# Editing an antibody Fv against the sulfur carrier protein ThiS

Target, ThiS from Gemmatimonadota: MSGDKAQDPGTGVEERGDGTGDGDGNEVLLRVNGQDRRIPAGTTVAGLLASLELVPGMVVVERNREIVDRSRYVEVELEPGDVLELVHFVGGG

Starting Fv, with heavy (H:) and light (L:) chains each numbered sequentially: VH: DVQLQQSGAELVRPGASVKLSCKASGYTSAILIMHWVKQTPVHGLEWIGAILVALDLTAYSQKFKGKATKTADKSSSTAYMELRSLTSEDSAVYYCTIPRPSTNYLAYWGQGTLVTVSS VL: DIVMTQSPKSMSMSVGERVTLSCKASENIGNKLSWYQQKPEQSPKLLIYGASNRYTGVPDRFTGSGSATDFTLTLSSVQAEDLADYYCGQGDQSTATFGAGTKLELK

Here is the predicted structure of the unmutated complex.
């Protein structure tokens, strides 16, 4: 966890392969509809849906075999190893 | 293995209502979407609507809005369909069917419920 | 609303003959088409999904093809057990639409 760019006095040096990149430590690996997917750490269910260009009101989310209430999409943060099933269901009379 | 068990045949009078049931067993996804399909010799298979059991979310074919009402019991994985104001045109075999998870392929079908509306 | 048009309405065949059934969608549905078989006194059974994929246990003599709006089901050599009604269907998890069906009869 380092958002700082100044870091300590020696951190301005560019290195290949040293792992000080800006995004590698900040991603989580998910399984979404049977496929692996990486997304920024701290991404909520709502954020995942937005990144997939899915309309939240038209999508039902199962996370780790439990349905996520739509009102909670904006607050539930995805964690490494989460297994998600996303299903379009457009209700109506 | 996934199985759908439907309620038994119904013989009813015009103007009455009937409530059909369909119980799923062996289905492992929390997202259980139960479709209902009417079958007559004249029209073949006609989609009535669907319900997502866990959330009571419903969708209806335009033709069947007002005729059919779907409900569910999440704890028993059972969906219900009530048909109201019955006429002879409602005499049919009614199927429940569910897709494989995350697909639109209706892979699992119940045995059908015969509804006969007689004067 | 998407309309699924099947043809022919019925056909009579002898065992061993090749059969081709047609299903046309009123608009482009990609490959999101399934074929269902219904034998007398039985529930429908899924035969083909995704236009061309045989469901589990479906014999090789059944072949689905087509995309967009024009789809076919071909039975390379009809068997007596294939006497049934055949329906095409399309939809998503919250909708479905079927063709009117094709009845396959034995001569």
């Amino acid at each position: 966890m380092s958002g700082d760019k100044a870091q300590d006095p020696g951190t301005g040096v560019e290195e290949r392969g040293d792992g000080t990149g800006d995004g590698d430590g900040n991603e989580v690996l998910l399984r979404v509809n049977g496929q692996d997917r990486r997304i920024p750490a701290g991404t909520t269910v709502a954020g995942l849906l937005a990144s997939l260009e899915l309309v939240p009101g038209m999508v039902v989310v199962e996370r780790n075999r439990e349905i996520v209430d739509r009102s909670r999409y904006v607050e539930v943060e995805l964690e490494p190893g989460d297994v998600l099933e996303l299903v379009h269901f457009v209700g109506g009379g | 293995d996934v199985q759908l068990q439907q309620s038994g045949a119904e013989l009813v009078r015009p103007g009455a209502s009937v409530k059909l049931s369909c119980k799923a067993s062996g289905y492992t996804s929390a997202i259980l979407i139960m479709h209902w399909v009417k079958q007559t010799p004249v029209h073949g298979l006609e989609w009535i609507g669907a319900i997502l059991v866990a959330l009571d979310l419903t969708a209806y074919s335009q033709k069947f809005k007002g005729k059919a009402t779907k409900t569910a019991d999440k704890s028993s994985s059972t969906a219900y369909m009530e048909l109201r104001s019955l006429t002879s045109e409602d005499s049919a075999v009614y199927y429940c069917t569910i897709p494989r998870p995350s697909t639109n392929y209706l892979a699992y079908w119940g045995q059908g419920t015969l509804v006969t509306v007689s004067s | 609303d998407i309309v699924m048009t099947q043809s022919p309405k019925s056909m009579s065949m002898s065992v061993g003959e090749r059969v081709t059934l047609s299903c046309k969608a009123s608009e482009n549905i990609g490959n999101k088409l399934s074929w269902y078989q219904q034998k007398p006194e039985q529930s429908p059974k899924l035969l083909i999904y995704g236009a061309s994929n045989r469901y589990t246990g479906v014999p090789d003599r059944f072949t689905g093809s087509g995309s967009a709006t024009d789809f076919t089901l071909t039975l390379s050599s009809v068997q007596a057990e294939d006497l049934a009604d055949y329906y095409c269907g399309q939809g998503d998890q919250s909708t479905a639409t079927f063709g009117a069906g094709t009845k396959l009869e034995l001569k």

All structures and outcomes described here come from computation, and no affinity was measured.

## Step 1: H:I33F and H:L57I

Combining H:I33F in CDR-H1 with H:L57I in CDR-H2 made predicted binding much weaker than in the starting design. H:Ile33 and H:Leu57 had both rested against Phe89, in the target's C-terminal loop, and the variant could not be placed reliably on the target. A larger ring at one position or a β-branch at the other may have spoiled the fit around Phe89, but the effects could not be separated.

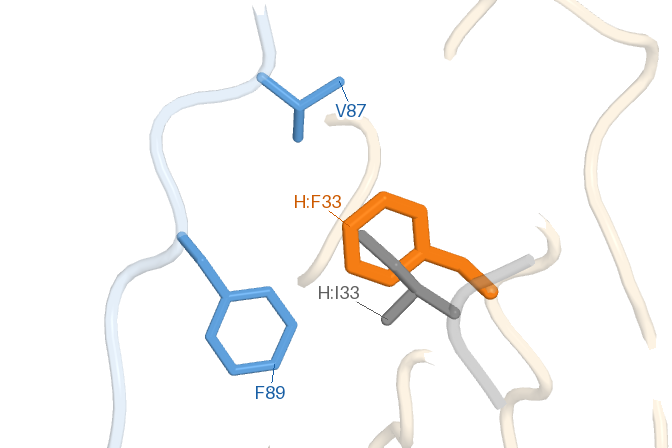
H:I33F is shown near target Val87 and Phe89, with the old side chain in gray, the new one in orange and target residues in blue. In every panel, a dashed line is a polar contact in that particular model; the description keeps to bonds found in a majority of the models.

## Step 2: H:L57K

With H:L57K alone, predicted binding was essentially unchanged, and the starting design was retained. Lysine kept the leucine's contact with target Phe89 while bringing a positive charge close to target Arg70. Its long hydrocarbon stem probably stood in for leucine, and the like charges carried no evident net cost.

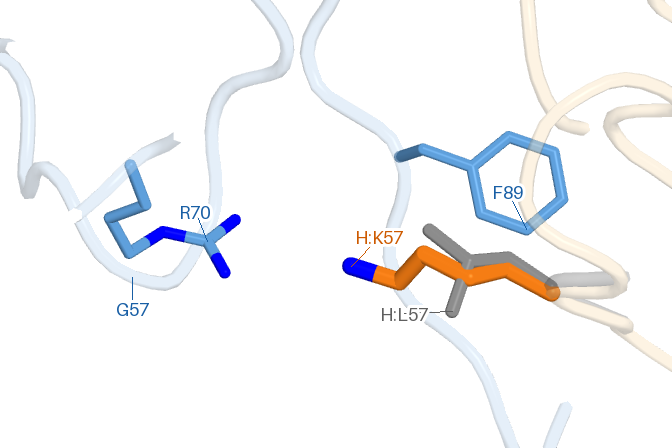
H:L57K is shown with target Gly57, Arg70 and Phe89, the old binder laid onto the new pose.

## Step 3: H:A59L

The CDR-H2 edit H:A59L was expected to reduce affinity and was dropped. H:Ala59 had only grazed the target's tail, from Phe89 through Gly92, and with leucine there the model found no dependable binding arrangement. The light contact may have reflected a narrow gap, with room for a methyl group but not for a branched chain.

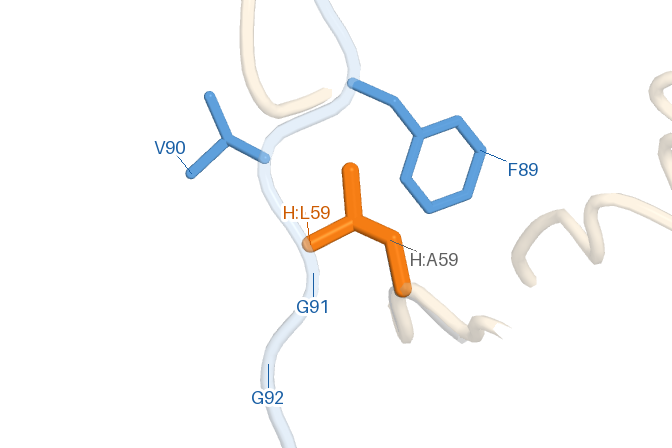
H:A59L is shown beside target Phe89, Val90, Gly91 and Gly92, the variant laid onto the earlier pose.

## Step 4: H:M34I

Predicted binding stayed about the same after H:M34I in CDR-H1, so methionine remained. Neither residue made a consistent contact with the target. Exchanging one hydrophobic side chain for another apparently mattered little here, even next to H:Ile33.

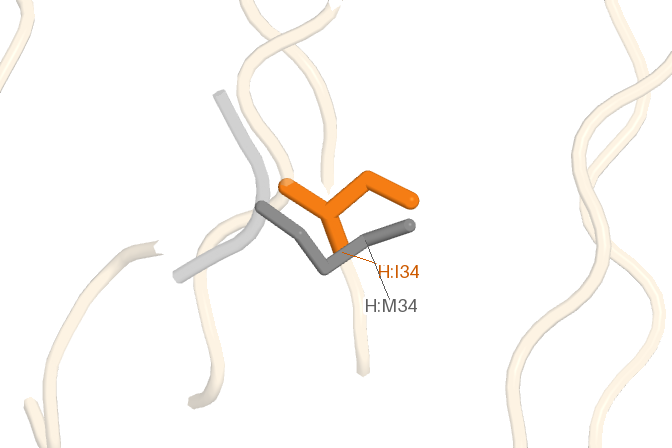
H:M34I is shown with no target residue close enough to be drawn.

## Step 5: H:A50I

H:A50I, in CDR-H2, weakened predicted binding and was set aside. The alanine had lain at the edge of contact with target Phe89, whereas the isoleucine variant had no well-defined placement. As at H:Ala59, a larger hydrophobic residue may have crowded the space that the target's ring needed.

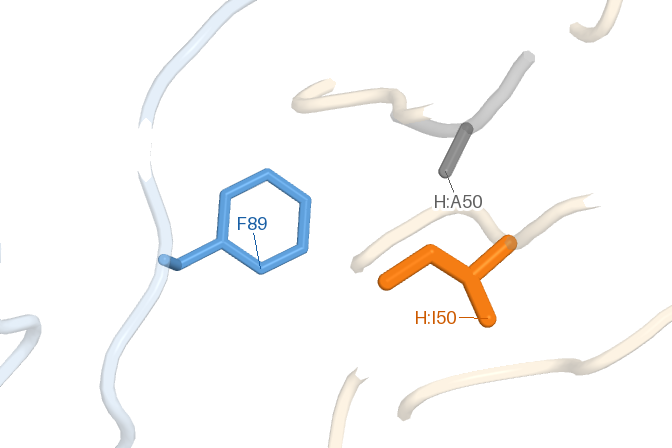
H:A50I is shown next to target Phe89.

## Step 6: H:L57P and H:S102L

Predicted binding fell sharply when H:L57P was paired with H:S102L in CDR-H3, and neither was kept. H:Leu57 had touched target Phe89, and H:Ser102 had formed a hydrogen bond with Glu85 on a target strand. The new complex was too uncertain to interpret. Proline restricts the backbone and leucine lacks serine's hydroxyl, so either edit could have been responsible.

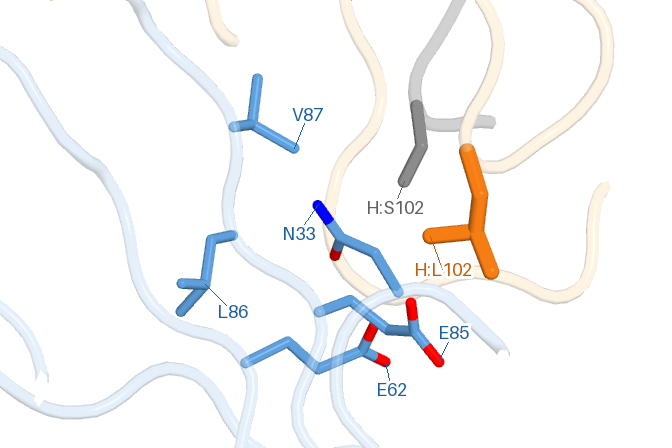
H:S102L is shown among target Asn33, Glu62, Glu85, Leu86 and Val87.

## Step 7: L:S94H

The CDR-L3 edit L:S94H reduced predicted binding, leaving the starting design in place. L:Ser94 had sat against target Phe89 and formed a hydrogen bond with the backbone of target Val90. With histidine, the modelled binding mode became unreliable. Although histidine can also form hydrogen bonds, its ring was probably a poor match for a spot so close to the target's main chain.

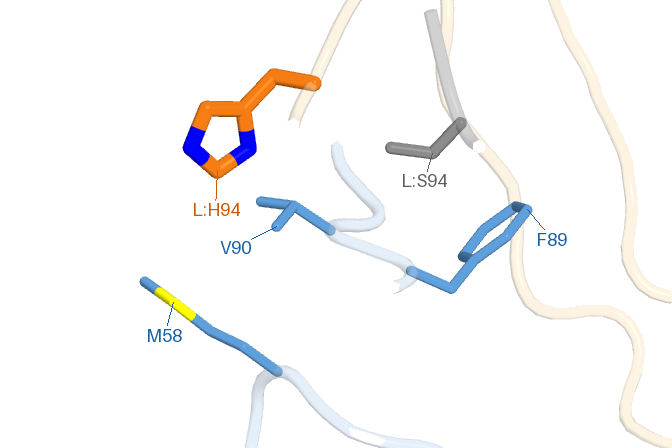
L:S94H is shown with target Met58, Phe89 and Val90, the variant laid onto the earlier pose.

## Step 8: H:L57R

H:L57R left predicted binding about where it was and was not adopted. Like lysine, arginine preserved the contact with target Phe89 and placed a positive charge near target Arg70. The two results suggested that this position tolerated long, flexible side chains, with no sign that the charge itself helped.

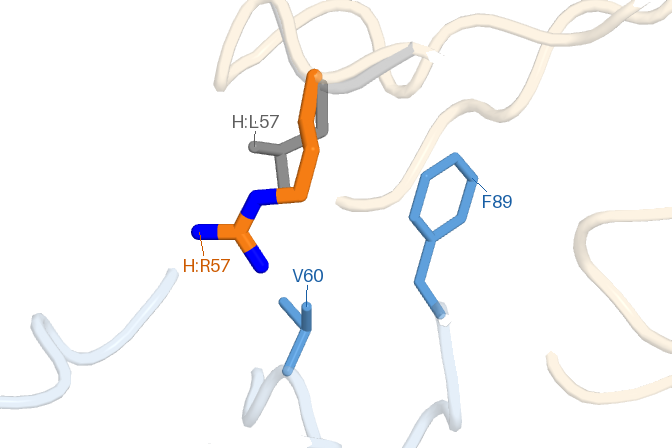
H:L57R is shown with target Val60 and Phe89, the old binder laid onto the new pose.

## Step 9: L:Q93G

Predicted binding was improved by L:Q93G in CDR-L3, and this variant became the best design so far. The glutamine had leaned on target Val87. Glycine gave up that contact and made a main-chain hydrogen bond with the backbone of target His88, while neighboring L:Ser94 gained contact with target Val90. Removing the side chain plausibly let the loop settle closer to the end of the target's strand.

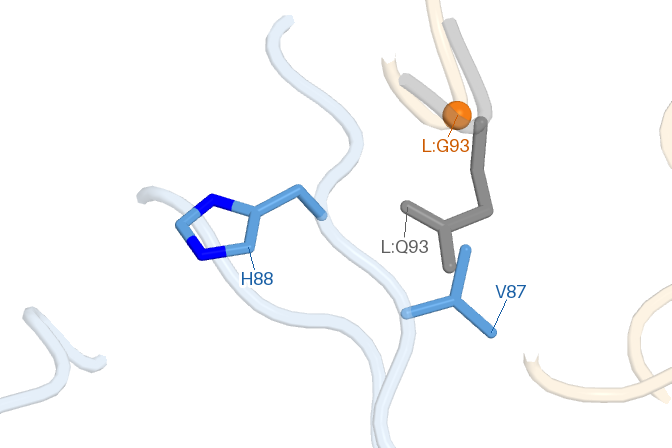
L:Q93G is shown beside target Val87 and His88, the old binder laid onto the new pose.

## Step 10: H:Y105R and L:D92Y

Adding H:Y105R in CDR-H3 and L:D92Y in CDR-L3 gave far weaker predicted binding than the best design so far, and both were discarded. H:Tyr105 had only brushed Asp8 near the target's N-terminus, while L:Asp92 had lain against target His88. No trustworthy complex emerged for the variant. A bulky tyrosine might have disturbed the close approach of CDR-L3, but the arginine could also have caused the loss.

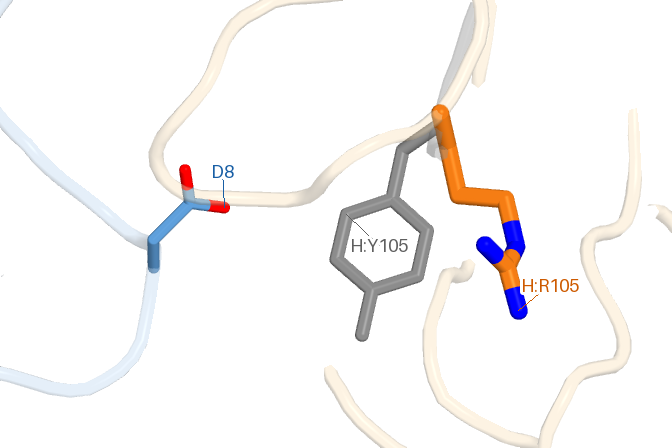
H:Y105R is shown near target Asp8, the variant laid onto the earlier pose.

## Step 11: H:R100K

The CDR-H3 edit H:R100K produced no appreciable change in predicted binding, so arginine stayed. Neither side chain engaged the target persistently, although the binder's modelled position shifted. The neutral result was consistent with a swap that preserved charge at a position with no lasting contact.

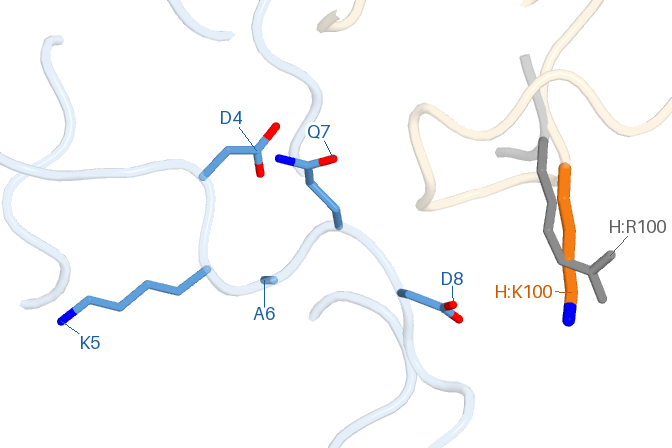
H:R100K is shown with the target's N-terminal stretch from Asp4 to Asp8.

## Step 12: H:P101L

H:P101L, also in CDR-H3, was expected to enhance affinity and was carried forward with L:Q93G. The proline had made no stable target contact, whereas leucine reached target Glu85. The binder shifted, H:Ser102 lost its packing against Glu85, and the backbone hydrogen bond between L:Gly93 and target His88 disappeared.

Leucine may have covered the nonpolar part of the glutamate side chain, and removing proline may also have freed the loop to adjust. The gain came despite the loss of the bond seen in step 9, so that bond was evidently dispensable in this arrangement.

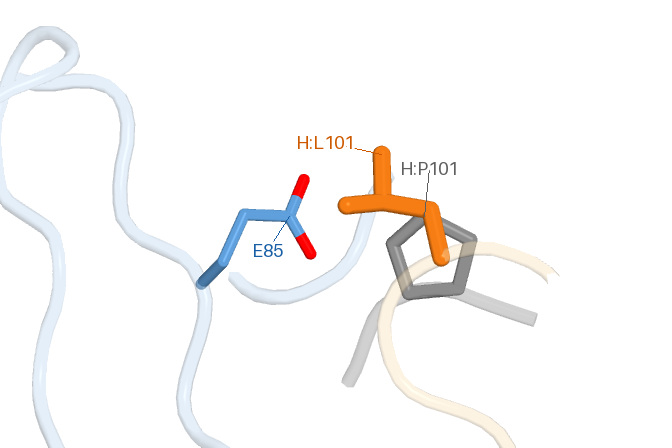
H:P101L is shown against target Glu85.

## Step 13: H:L57K and H:T58L

Together, the CDR-H2 edits H:L57K and H:T58L made predicted binding stronger, and both joined the best design so far. The binder shifted again. H:Lys57 lay near target Arg70 and, unlike in step 2, did not keep the contact with target Phe89. H:Leu58 retained the backbone-to-backbone hydrogen bond that threonine had made with target Gly92.

H:Ala59 now pressed against Phe89, and framework residue H:Tyr60 met Gly92 through both packing and a main-chain hydrogen bond. H:Leu55 lost contact with target Val60. The benefit may therefore have come from a closer fit along the target's tail. H:L57K had been neutral in the starting design, but H:T58L was never tried alone, so the improvement could be assigned only to the pair.

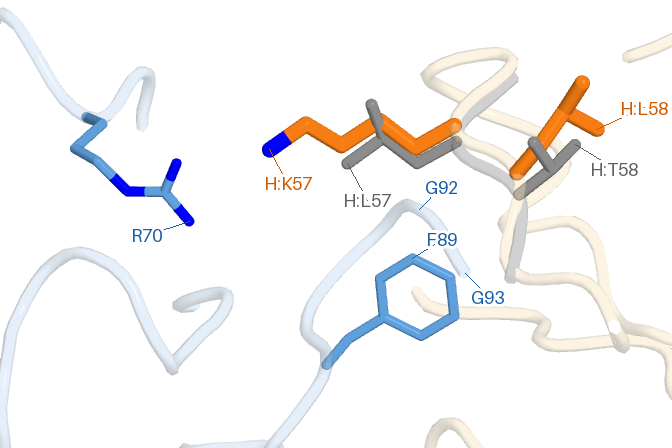
H:T58L and H:L57K are shown with target Arg70, Phe89, Gly92 and Gly93.

## Step 14: H:D56G

After H:D56G in CDR-H2, predicted binding was effectively unchanged, and aspartate was retained. Neither residue held a regular contact with the target. Adjacent H:Lys57 gained a contact with target Gly91, but this brought no clear benefit.

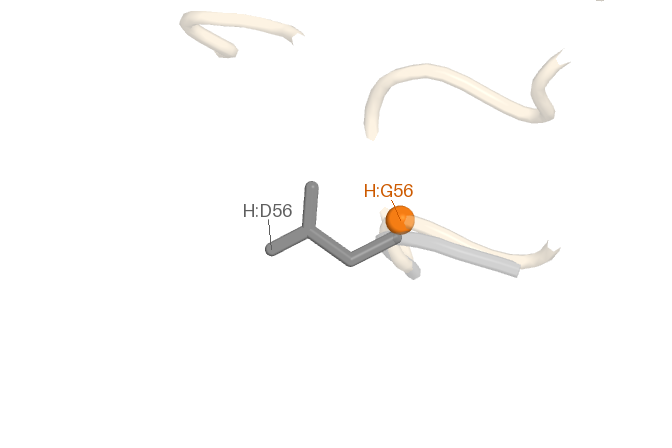
H:D56G is shown with no target residue near enough to appear.

## Step 15: H:T28Y

The CDR-H1 edit H:T28Y greatly reduced predicted binding and was rejected. H:Thr28 had used its backbone to form a hydrogen bond with Arg65 in a target loop, and the tyrosine variant could not be positioned with any certainty. Tyrosine could in principle make the same bond, so the old contact did not explain the loss. The large ring may have altered how CDR-H1 sat beside the target.

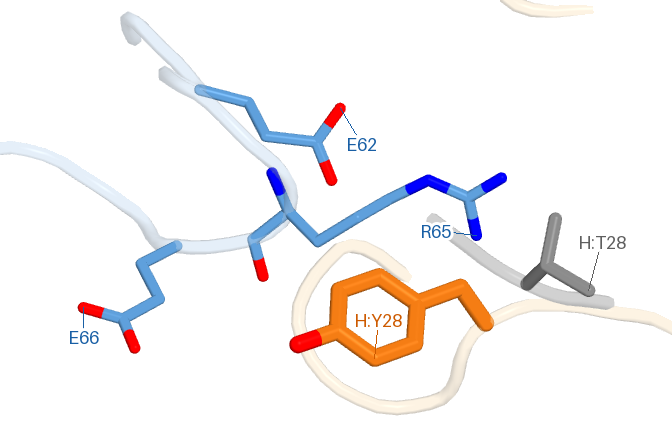
H:T28Y is shown near target Glu62, Arg65 and Glu66, the variant laid onto the earlier pose.

## The resulting design

The best design overall came from step 13 and carried L:Q93G, H:P101L, H:L57K and H:T58L. Its predicted binding was much stronger than that of the starting Fv, although the modelled interface was only moderately confident.

Final sequence: VH: DVQLQQSGAELVRPGASVKLSCKASGYTSAILIMHWVKQTPVHGLEWIGAILVALDKLAYSQKFKGKATKTADKSSSTAYMELRSLTSEDSAVYYCTIPRLSTNYLAYWGQGTLVTVSS VL: DIVMTQSPKSMSMSVGERVTLSCKASENIGNKLSWYQQKPEQSPKLLIYGASNRYTGVPDRFTGSGSATDFTLTLSSVQAEDLADYYCGQGDGSTATFGAGTKLELK

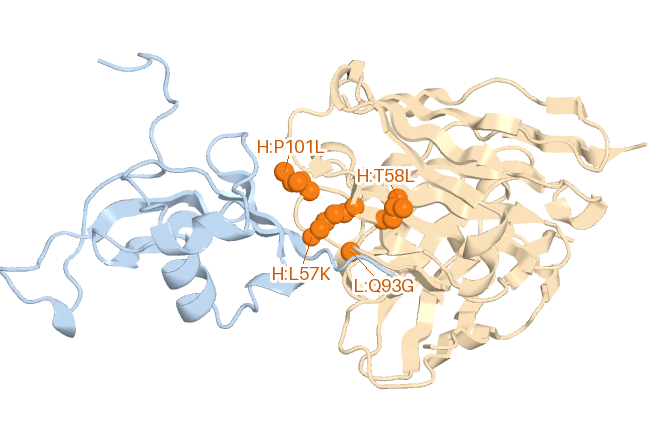
The whole final complex is shown with the target in pale blue, the binder in pale orange and the side chains that differ from the start as orange spheres.

## What the predictions favored against ThiS

The predictions favored a close, largely hydrophobic fit around target Phe89, supplied by H:Ile33, H:Leu52, H:Ala59 and L:Ser94. H:Ile31, H:Leu52, H:Leu55 and H:Ala30 covered the neighboring target patch of Val60, Ile67 and Val87, though these positions were never varied. The target's tail was held largely through its backbone, at Val90 by the small polar L:Ser94 and at Gly92 by the main chains of H:Leu58 and H:Tyr60.

Polar partners completed the modelled interface. H:Ser29 and the H:Ala30 backbone bonded to target Glu62, the H:Thr28 backbone to Arg65, H:Ser102 to Asn33 and Glu85, and the L:Asp92 backbone to His88. The favored edits were glycine at L:93, leucine at H:101 beside Glu85, and lysine with leucine at H:57 and H:58. Position H:57 tolerated a positive charge despite nearby target Arg70.

The clearest thing to avoid was added bulk where a small residue already met the target, since enlarging H:Ala50, H:Ala59, L:Ser94 or H:Thr28 each weakened predicted binding. The disfavored pairs warranted caution without identifying a culprit, and the edits at H:34, H:56 and H:100 offered no predicted gain.